The target is an Hpt domain-containing protein from Thermicanus.

Target sequence: MRLSEESERRLTRSLVETLSDTLRQLNEAFREGEKERIRKLGHALKGNSGAHYFGLTKVKEIGIALDKNPDLAENEWRRMVEELEGVIQALQTRSPGRDGRGEAE

Starting binder sequence: SRLMREAIRAIRAALRALERVDIPRSPFKADLLFLRAILRGALAYLEEEEEEEEEGDEEDERRWYGFNTFLASYARELVRRDAAQ

The predicted pose of the binder on its target:
Amino acid sequence: MRLSEESERRLTRSLVETLSDTLRQLNEAFREGEKERIRKLGHALKGNSGAHYFGLTKVKEIGIALDKNPDLAENEWRRMVEELEGVIQALQTRSPGRDGRGEAE
Amino acid sequence: SRLMREAIRAIRAALRALERVDIPRSPFKADLLFLRAILRGALAYLEEEEEEEEEGDEEDERRWYGFNTFLASYARELVRRDAAQ
Repeated sequence: MRLSEESERRLTRSLVETLSDTLRQLNEAFREGEKERIRKLGHALKGNSGAHYFGLTKVKEIGIALDKNPDLAENEWRRMVEELEGVIQALQTRSPGRDGRGEAE
Repeated sequence: SRLMREAIRAIRAALRALERVDIPRSPFKADLLFLRAILRGALAYLEEEEEEEEEGDEEDERRWYGFNTFLASYARELVRRDAAQ
């Protein structure tokens, strides 16, 4: 079953915006040493229903990990950032008109 | 939190609106089925989390629960468009 192009575009755009903003805030909190804020942002990632339904289980996994241990070393942080950026990139690549037919461009 | 409760309320309203649609006959059938499934999952998750008290920055919460509110709003939009067909 396939979403309409309009629905795919709108849902993907909203999800990309949410995840990108969450990643921005995570980086801010890490720079400032705000561990409780990192935990809360992880909790928000853990509960992202849109990511779950798009099969982006990495988002939930990252959220769970940050919720449990917000005090990551810098190398662990960089690895998490790379993973979340990869998810966002994948979403942007499949957005508009990329729901399995992505040959027009 | 206040934003969590608002999201739950919006999802419930959207699911109620979806109940009134003959989805198999709708030109938005695929979209409505998808949104219904996501909204049901989101509601179950949020209702489990409702007992947790989280004091958070409202800006952060707005953006997170804003995605759920968008889903609910979009589902209701499609219900209205179906009724106008």

All structures and outcomes here are computed predictions, with no experimental check behind them.

## Variant 1

Combining p.Ala30Ile, p.Leu33Glu, p.Phe67Met and p.Phe70Trp scores far below the starting binder, our first template. In the template, helix 2 residues Ala30 and Leu33 rest against target Met1. On helix 3, Phe67 covers target Ser14, Leu15 and Gly50, and Phe70 covers target Arg10, Leu11 and Ser14. The variant cannot be placed reliably, and no single swap can be blamed.

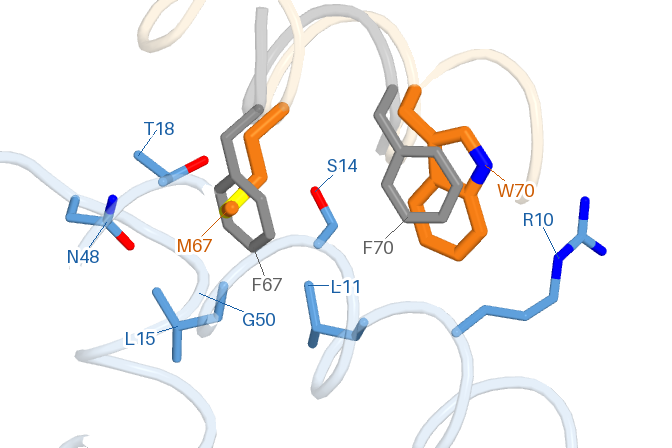
Swaps p.Phe67Met and p.Phe70Trp near target Arg10, Leu11, Ser14 and Leu15, with old side chains gray, new ones orange and target residues blue. Only one of the repeated predictions is pictured each time, with dashes for its possible hydrogen bonds; the discussion ignores those that don't recur across predictions.

## Variant 2

With p.Tyr45Phe, predicted binding is essentially unchanged. The helix 2 ring still lies against target Gly47 and now also meets target His43, suggesting that the hydroxyl is dispensable here. The template keeps tyrosine.

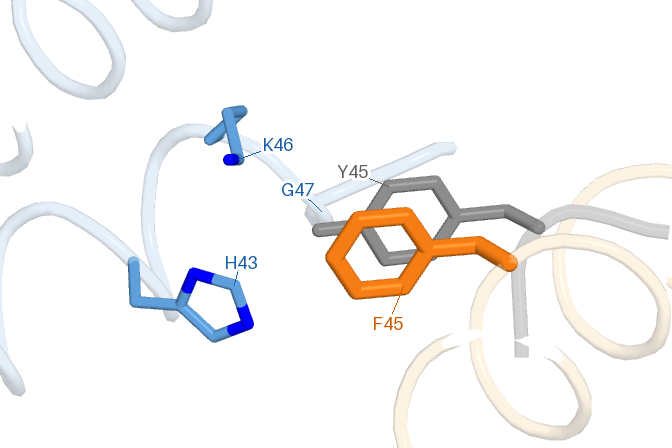
Swap p.Tyr45Phe beside target His43, Lys46 and Gly47.

## Variant 3

Together, p.Leu33Met, p.Glu49Gln, p.Glu52Thr and p.Leu71Tyr make predicted binding much weaker. The template's Leu33 touches target Met1, its Glu49 hydrogen-bonds to target His43, and its Glu52 only grazes that histidine. Binder Leu71 sits against target Leu11, where a larger, more polar tyrosine might fit poorly, but no dependable pose emerges to check this.

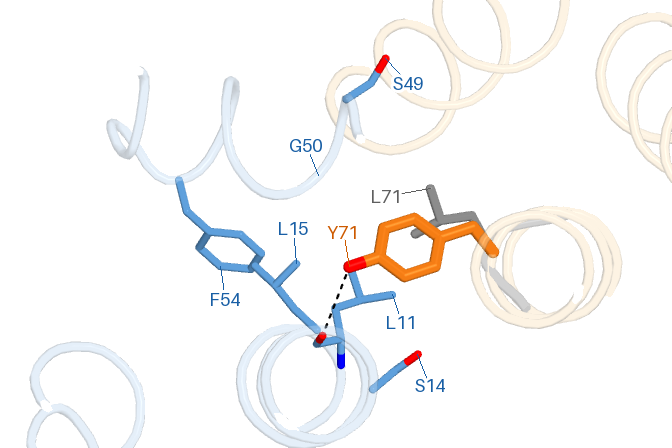
Swap p.Leu71Tyr near target Leu11, Leu15 and Phe54.

## Variant 4

The pair p.Leu35Met and p.Arg81Gln scores far below the template. Binder Leu35 hardly reaches target Leu11, while Arg81 on helix 3 forms a salt bridge with target Glu6. Neutral glutamine cannot keep that charge pairing, a plausible cost, though the variant's placement is uncertain and the methionine could also matter.

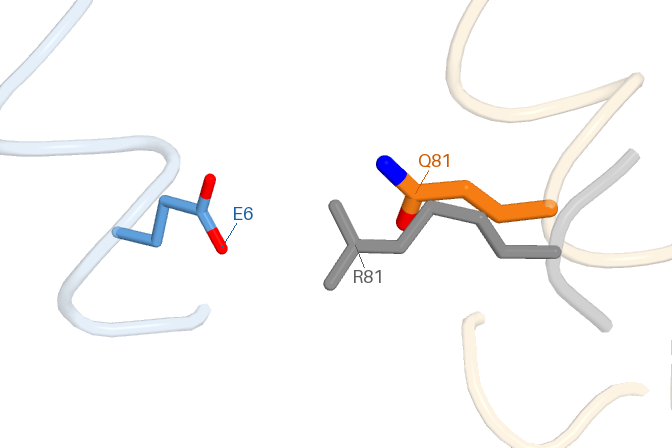
Swap p.Arg81Gln beside target Glu6.

## Variant 5

Swapping in p.Ala30Lys scores level with the template and is not kept. Alanine nestles against target Met1, whereas lysine just brushes target Met1 and Arg2. Binder Phe34 picks up contact with that methionine, perhaps compensating.

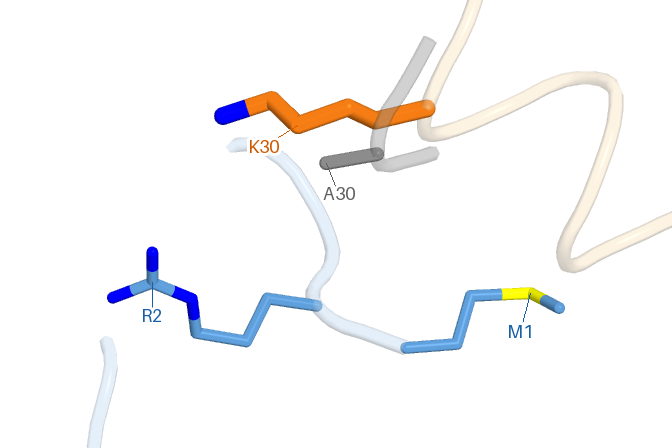
Swap p.Ala30Lys near target Met1 and Arg2.

## Variant 6

With p.Gly41His, predicted binding is much stronger, and this becomes the template. Glycine offers no side chain and makes no lasting contact from this spot on helix 2. Histidine hydrogen-bonds to target Ser49 and lies against target Ser49, His52 and Tyr53, so a polar ring seems to fill unused space.

Nearby, binder Ala37 reaches target Tyr53, the binder's Ala42 backbone bonds to target Ser49, and binder Tyr45 bonds to the target's His43 backbone. The gain comes despite binder Arg63 losing its salt bridge to target Asp21.

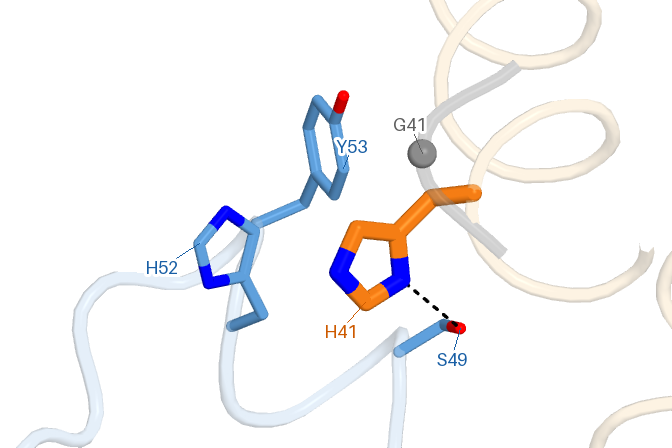
Swap p.Gly41His with target Ser49, His52 and Tyr53.

## Variant 7

The set p.Ala30Glu, p.Asp60Tyr, p.Phe67Met and p.Phe70Leu scores far below the template. Binder Glu30 leaves target Met1, and Tyr60 trades a salt bridge with target Arg37 for glancing contacts. Binder Met67 keeps most of phenylalanine's partners but loses target Gly50, while Leu70 holds only target Leu11. The binder also shifts, breaking its Asp31 hydrogen bonds to target Ser4 and Ser7. Any of these losses could contribute.

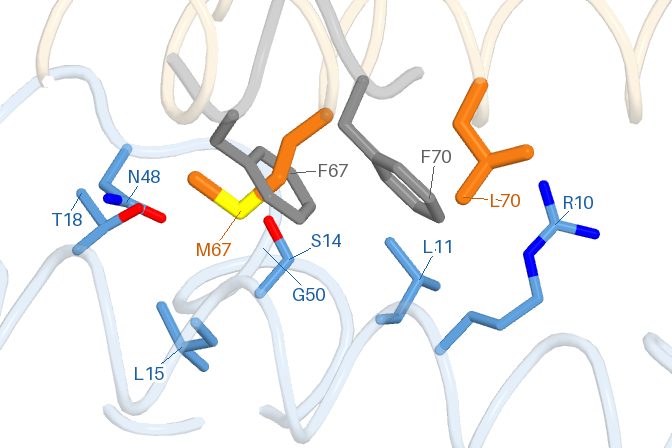
Swaps p.Phe67Met and p.Phe70Leu near target Arg10, Leu11, Ser14, Leu15 and Gly50.

## Variant 8

Predicted binding becomes much weaker with p.Ala42Arg. In the template, this helix 2 alanine bonds through its backbone to target Ser49. Arginine instead engages target Asn48, side chain and backbone, while binder Ile38 and His41 lose hold of target Ser49. The long side chain appears to rearrange the fit against this target loop, so new hydrogen bonds need not mean a net gain.

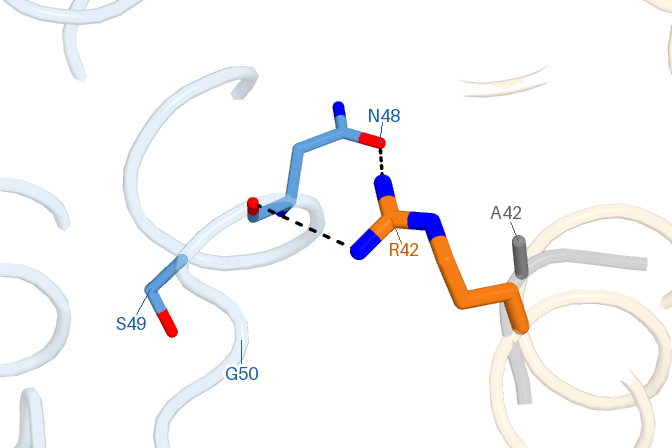
Swap p.Ala42Arg beside target Asn48, Ser49 and Gly50.

## Variant 9

On its own, p.Phe67Leu scores far below the template. Binder Phe67 spans target Leu11, Ser14, Leu15, Thr18 and Gly50, and with leucine no trustworthy complex is predicted. Being hydrophobic is apparently not enough: this patch seems to need the broad, flat ring.

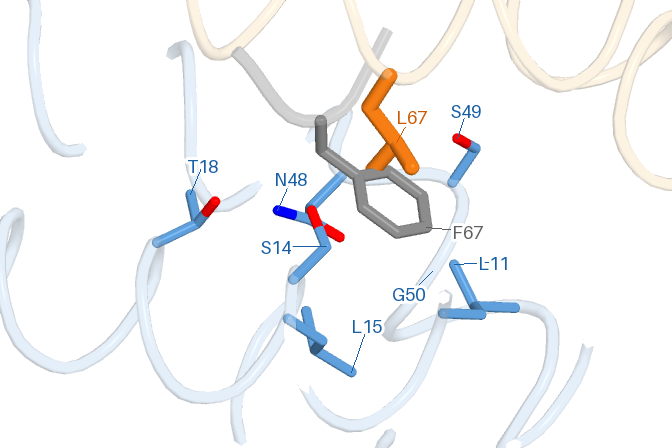
Swap p.Phe67Leu among target Leu11, Ser14, Leu15, Thr18 and Gly50.

## Variant 10

Pairing p.Arg63Met with p.Tyr74Leu gives much weaker predicted binding. Binder Arg63 has no stable partner in this template, but Tyr74 on helix 3 hydrogen-bonds to target Ser7 and leans on target Arg10. Leucine lacks both ring and hydroxyl, making it the likelier cause, although the swaps are not separated and the pose is unresolved.

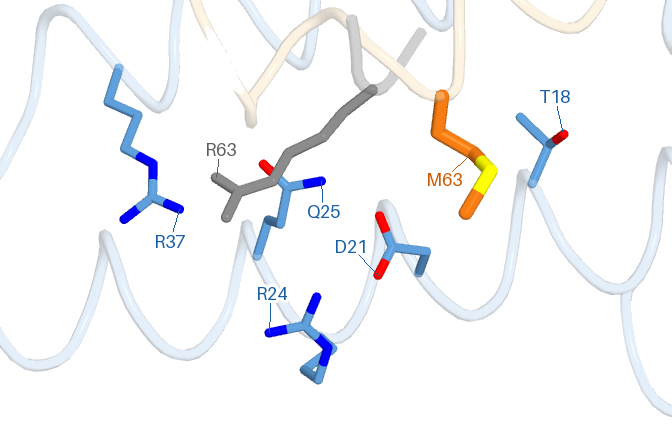
Swap p.Arg63Met near target Thr18, Asp21, Arg24 and Gln25.

## Variant 11

With p.Tyr45Phe and p.Glu49Thr, the variant scores above the template and replaces it. Binder Phe45 gives up tyrosine's hydrogen bonds to target His43 but packs against that residue and target Gly47. Binder Thr49 keeps glutamate's hydrogen bond and contact with target His43, using a shorter, uncharged side chain.

Less flexibility may make that bond cheaper to form. However, threonine is never tried alone, and the neutral result for p.Tyr45Phe comes from an earlier template, so the credit belongs to the pair.

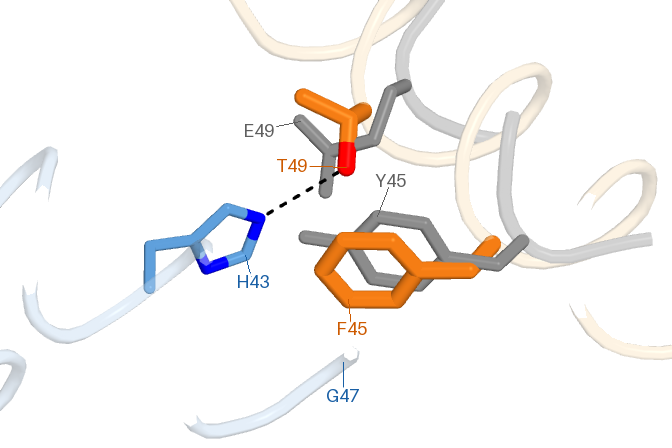
Swaps p.Tyr45Phe and p.Glu49Thr beside target His43 and Gly47.

## Variant 12

Applying p.Asp31Tyr, p.His41Lys, p.Phe45Ser and p.Tyr74Asp leaves predicted binding much weaker. Several anchors change at once: binder Asp31 and Tyr74 both bond to target Ser7, Asp31 also holds target Ser4, binder His41 bonds to target Ser49, and binder Phe45 covers target His43 and Gly47. No convincing pose remains to show which loss matters most.

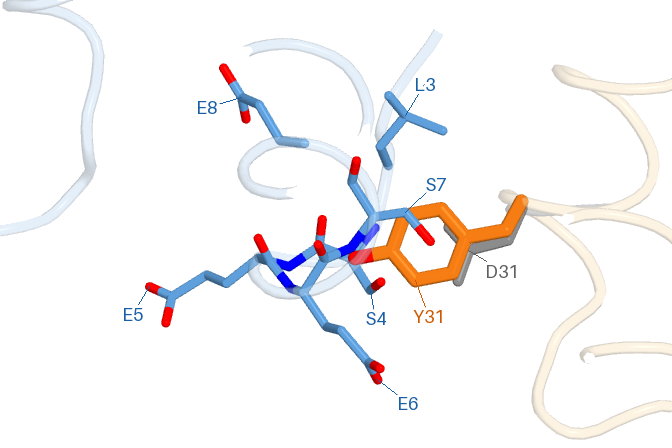
Swap p.Asp31Tyr near target Ser4 and Ser7, with the variant overlaid on the template's pose.

## Variant 13

Tried on the current template, p.Ala42Arg scores far below it. Arginine again replaces alanine's backbone bond to target Ser49 with a bond to the target's Asn48 backbone, and binder Ile38 and His41 again release target Ser49. The swaps at binder positions 45 and 49 evidently do not offset this rearrangement.

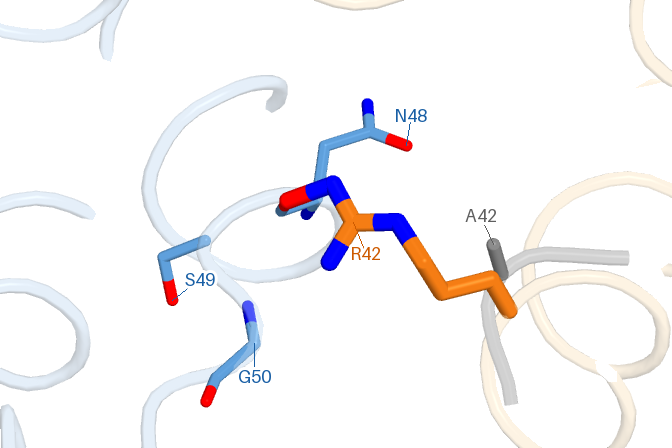
Swap p.Ala42Arg with target Asn48, Ser49 and Gly50.

## Variant 14

Combining p.Ala42Arg with p.Asp60Val also makes predicted binding much weaker. Binder Val60 exchanges the salt bridge to target Arg37 for a hydrophobic contact with target Leu41. Binder Arg42 still bonds to target Asn48, with the same losses at target Ser49. Since arginine alone causes a large drop, this says little about valine.

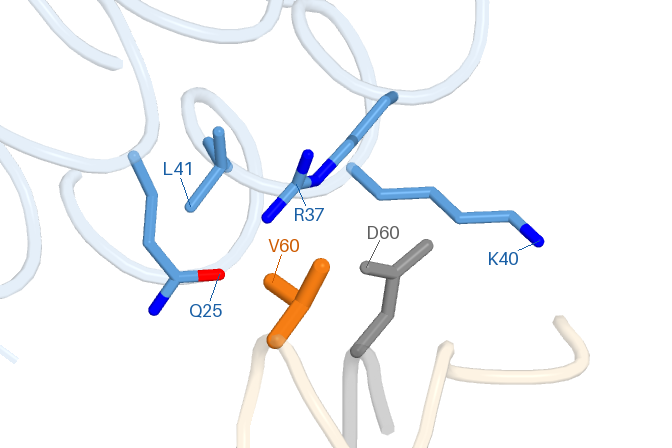
Swap p.Asp60Val near target Arg37, Lys40 and Leu41.

## Variant 15

The score holds steady with p.Arg63Ala, and the template is unchanged. Binder Arg63 now lies along target Lys40, Leu41 and Ala44, while alanine only skims target Thr18, Asp21 and Gln25. Arginine's partners vary between templates, which fits the idea that it contributes little.

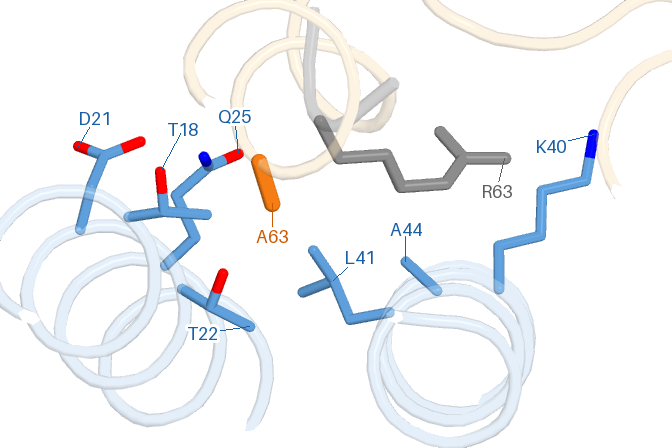
Swap p.Arg63Ala near target Thr18, Asp21, Lys40, Leu41 and Ala44.

## Variant 16

Together, p.Ile38Leu, p.Ala42Arg, p.Asp60Val and p.Arg63Pro give stronger predicted binding, and all four enter the template. Near the start of helix 3, binder Val60 rests on target Lys40 and Leu41, and Pro63 on target Thr18 and Asp21. Binder Asp57 takes over the salt bridge to target Arg37, and the binder's Glu59 backbone bonds to target Gln25.

On helix 2, Leu38 keeps contact with target Ser49 but not Tyr53. Binder Arg42 now only grazes the target loop, without bonding to its Asn48. Binder His41 still loses target Ser49, so that loss alone cannot explain the earlier arginine results. Relative to variant 14, the additions are leucine and proline. One or both may let the helices settle differently, but their effects cannot be separated.

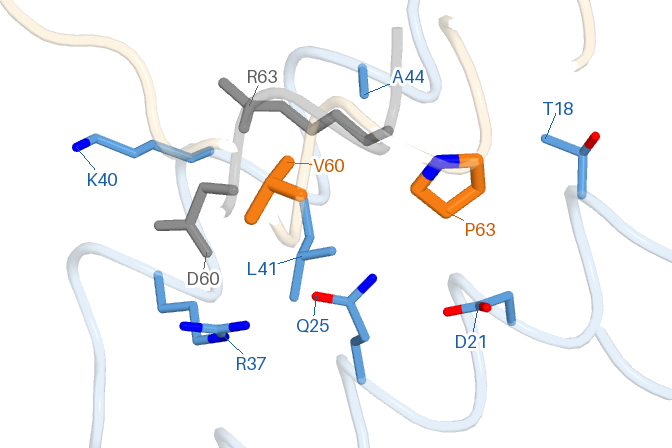
Swaps p.Arg63Pro and p.Asp60Val near target Thr18, Asp21, Arg37, Lys40 and Leu41.

## Variant 17

The combination of p.Ala30Phe and p.Phe70Met scores far below the template. Binder Phe30 still touches target Met1, but Met70 retains only target Leu11, dropping target Arg10 and Ser14. Farther away, binder Leu38 loses target Ser49, and binder Thr49 loses its bond to target His43. Removing the ring at position 70 is a reasonable suspect, though that position is never changed alone.

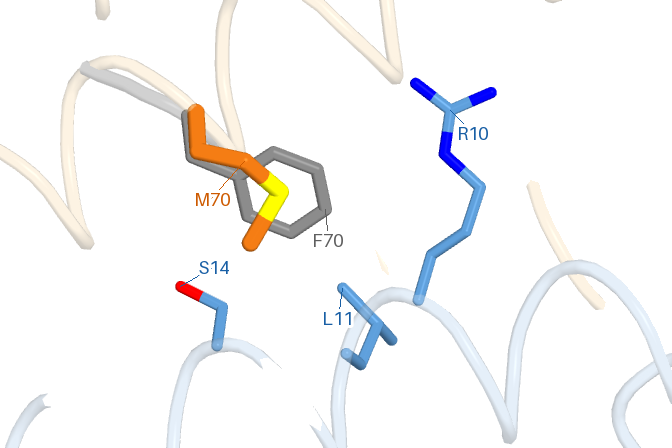
Swap p.Phe70Met beside target Arg10, Leu11 and Ser14.

## What the predictions favor

The best design is variant 16: SRLMREAIRAIRAALRALERVDIPRSPFKADLLFLRALLRHRLAFLEETEEEEEEGDEEVERPWYGFNTFLASYARELVRRDAAQ

It scores far above the start, with a confidently predicted interface, and carries p.Ile38Leu, p.Gly41His, p.Ala42Arg, p.Tyr45Phe, p.Glu49Thr, p.Asp60Val and p.Arg63Pro.

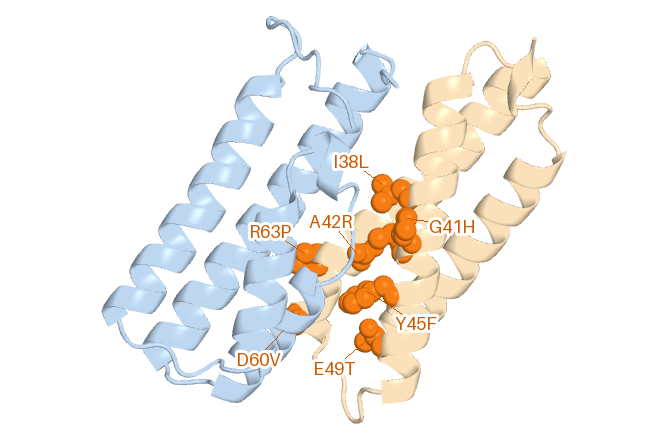
The whole final complex, with the target pale blue, the binder pale orange and side chains that differ from the start as orange spheres.

The predictions favor aromatic side chains along binder helix 3. Phe67, Phe70 and Tyr74 cover the target helix from Ser7 to Thr18, with the clearest evidence for Phe67. Binder Trp64 and Phe34, both untested, fill neighboring hydrophobic patches around target Leu19 and Leu3, respectively.

On helix 2, histidine is favored over glycine at position 41, ending up against target Asn48. Binder Phe45 and the small, polar Thr49 suit target His43 as a pair. Compact Val60 and Pro63 work within the final combination. Around the edges, the design keeps binder Asp31 bonded to target Ser4 and Ser7, and pairs binder Glu53, Asp57, Glu77 and Arg81 with oppositely charged target Arg39, Arg37, Arg10 and Glu6, respectively.

The predictions argue against leucine at binder position 67 and, less directly, against replacing Phe70, Tyr74 or Arg81. Arginine at binder position 42 is best avoided unless accompanied by the other swaps of variant 16.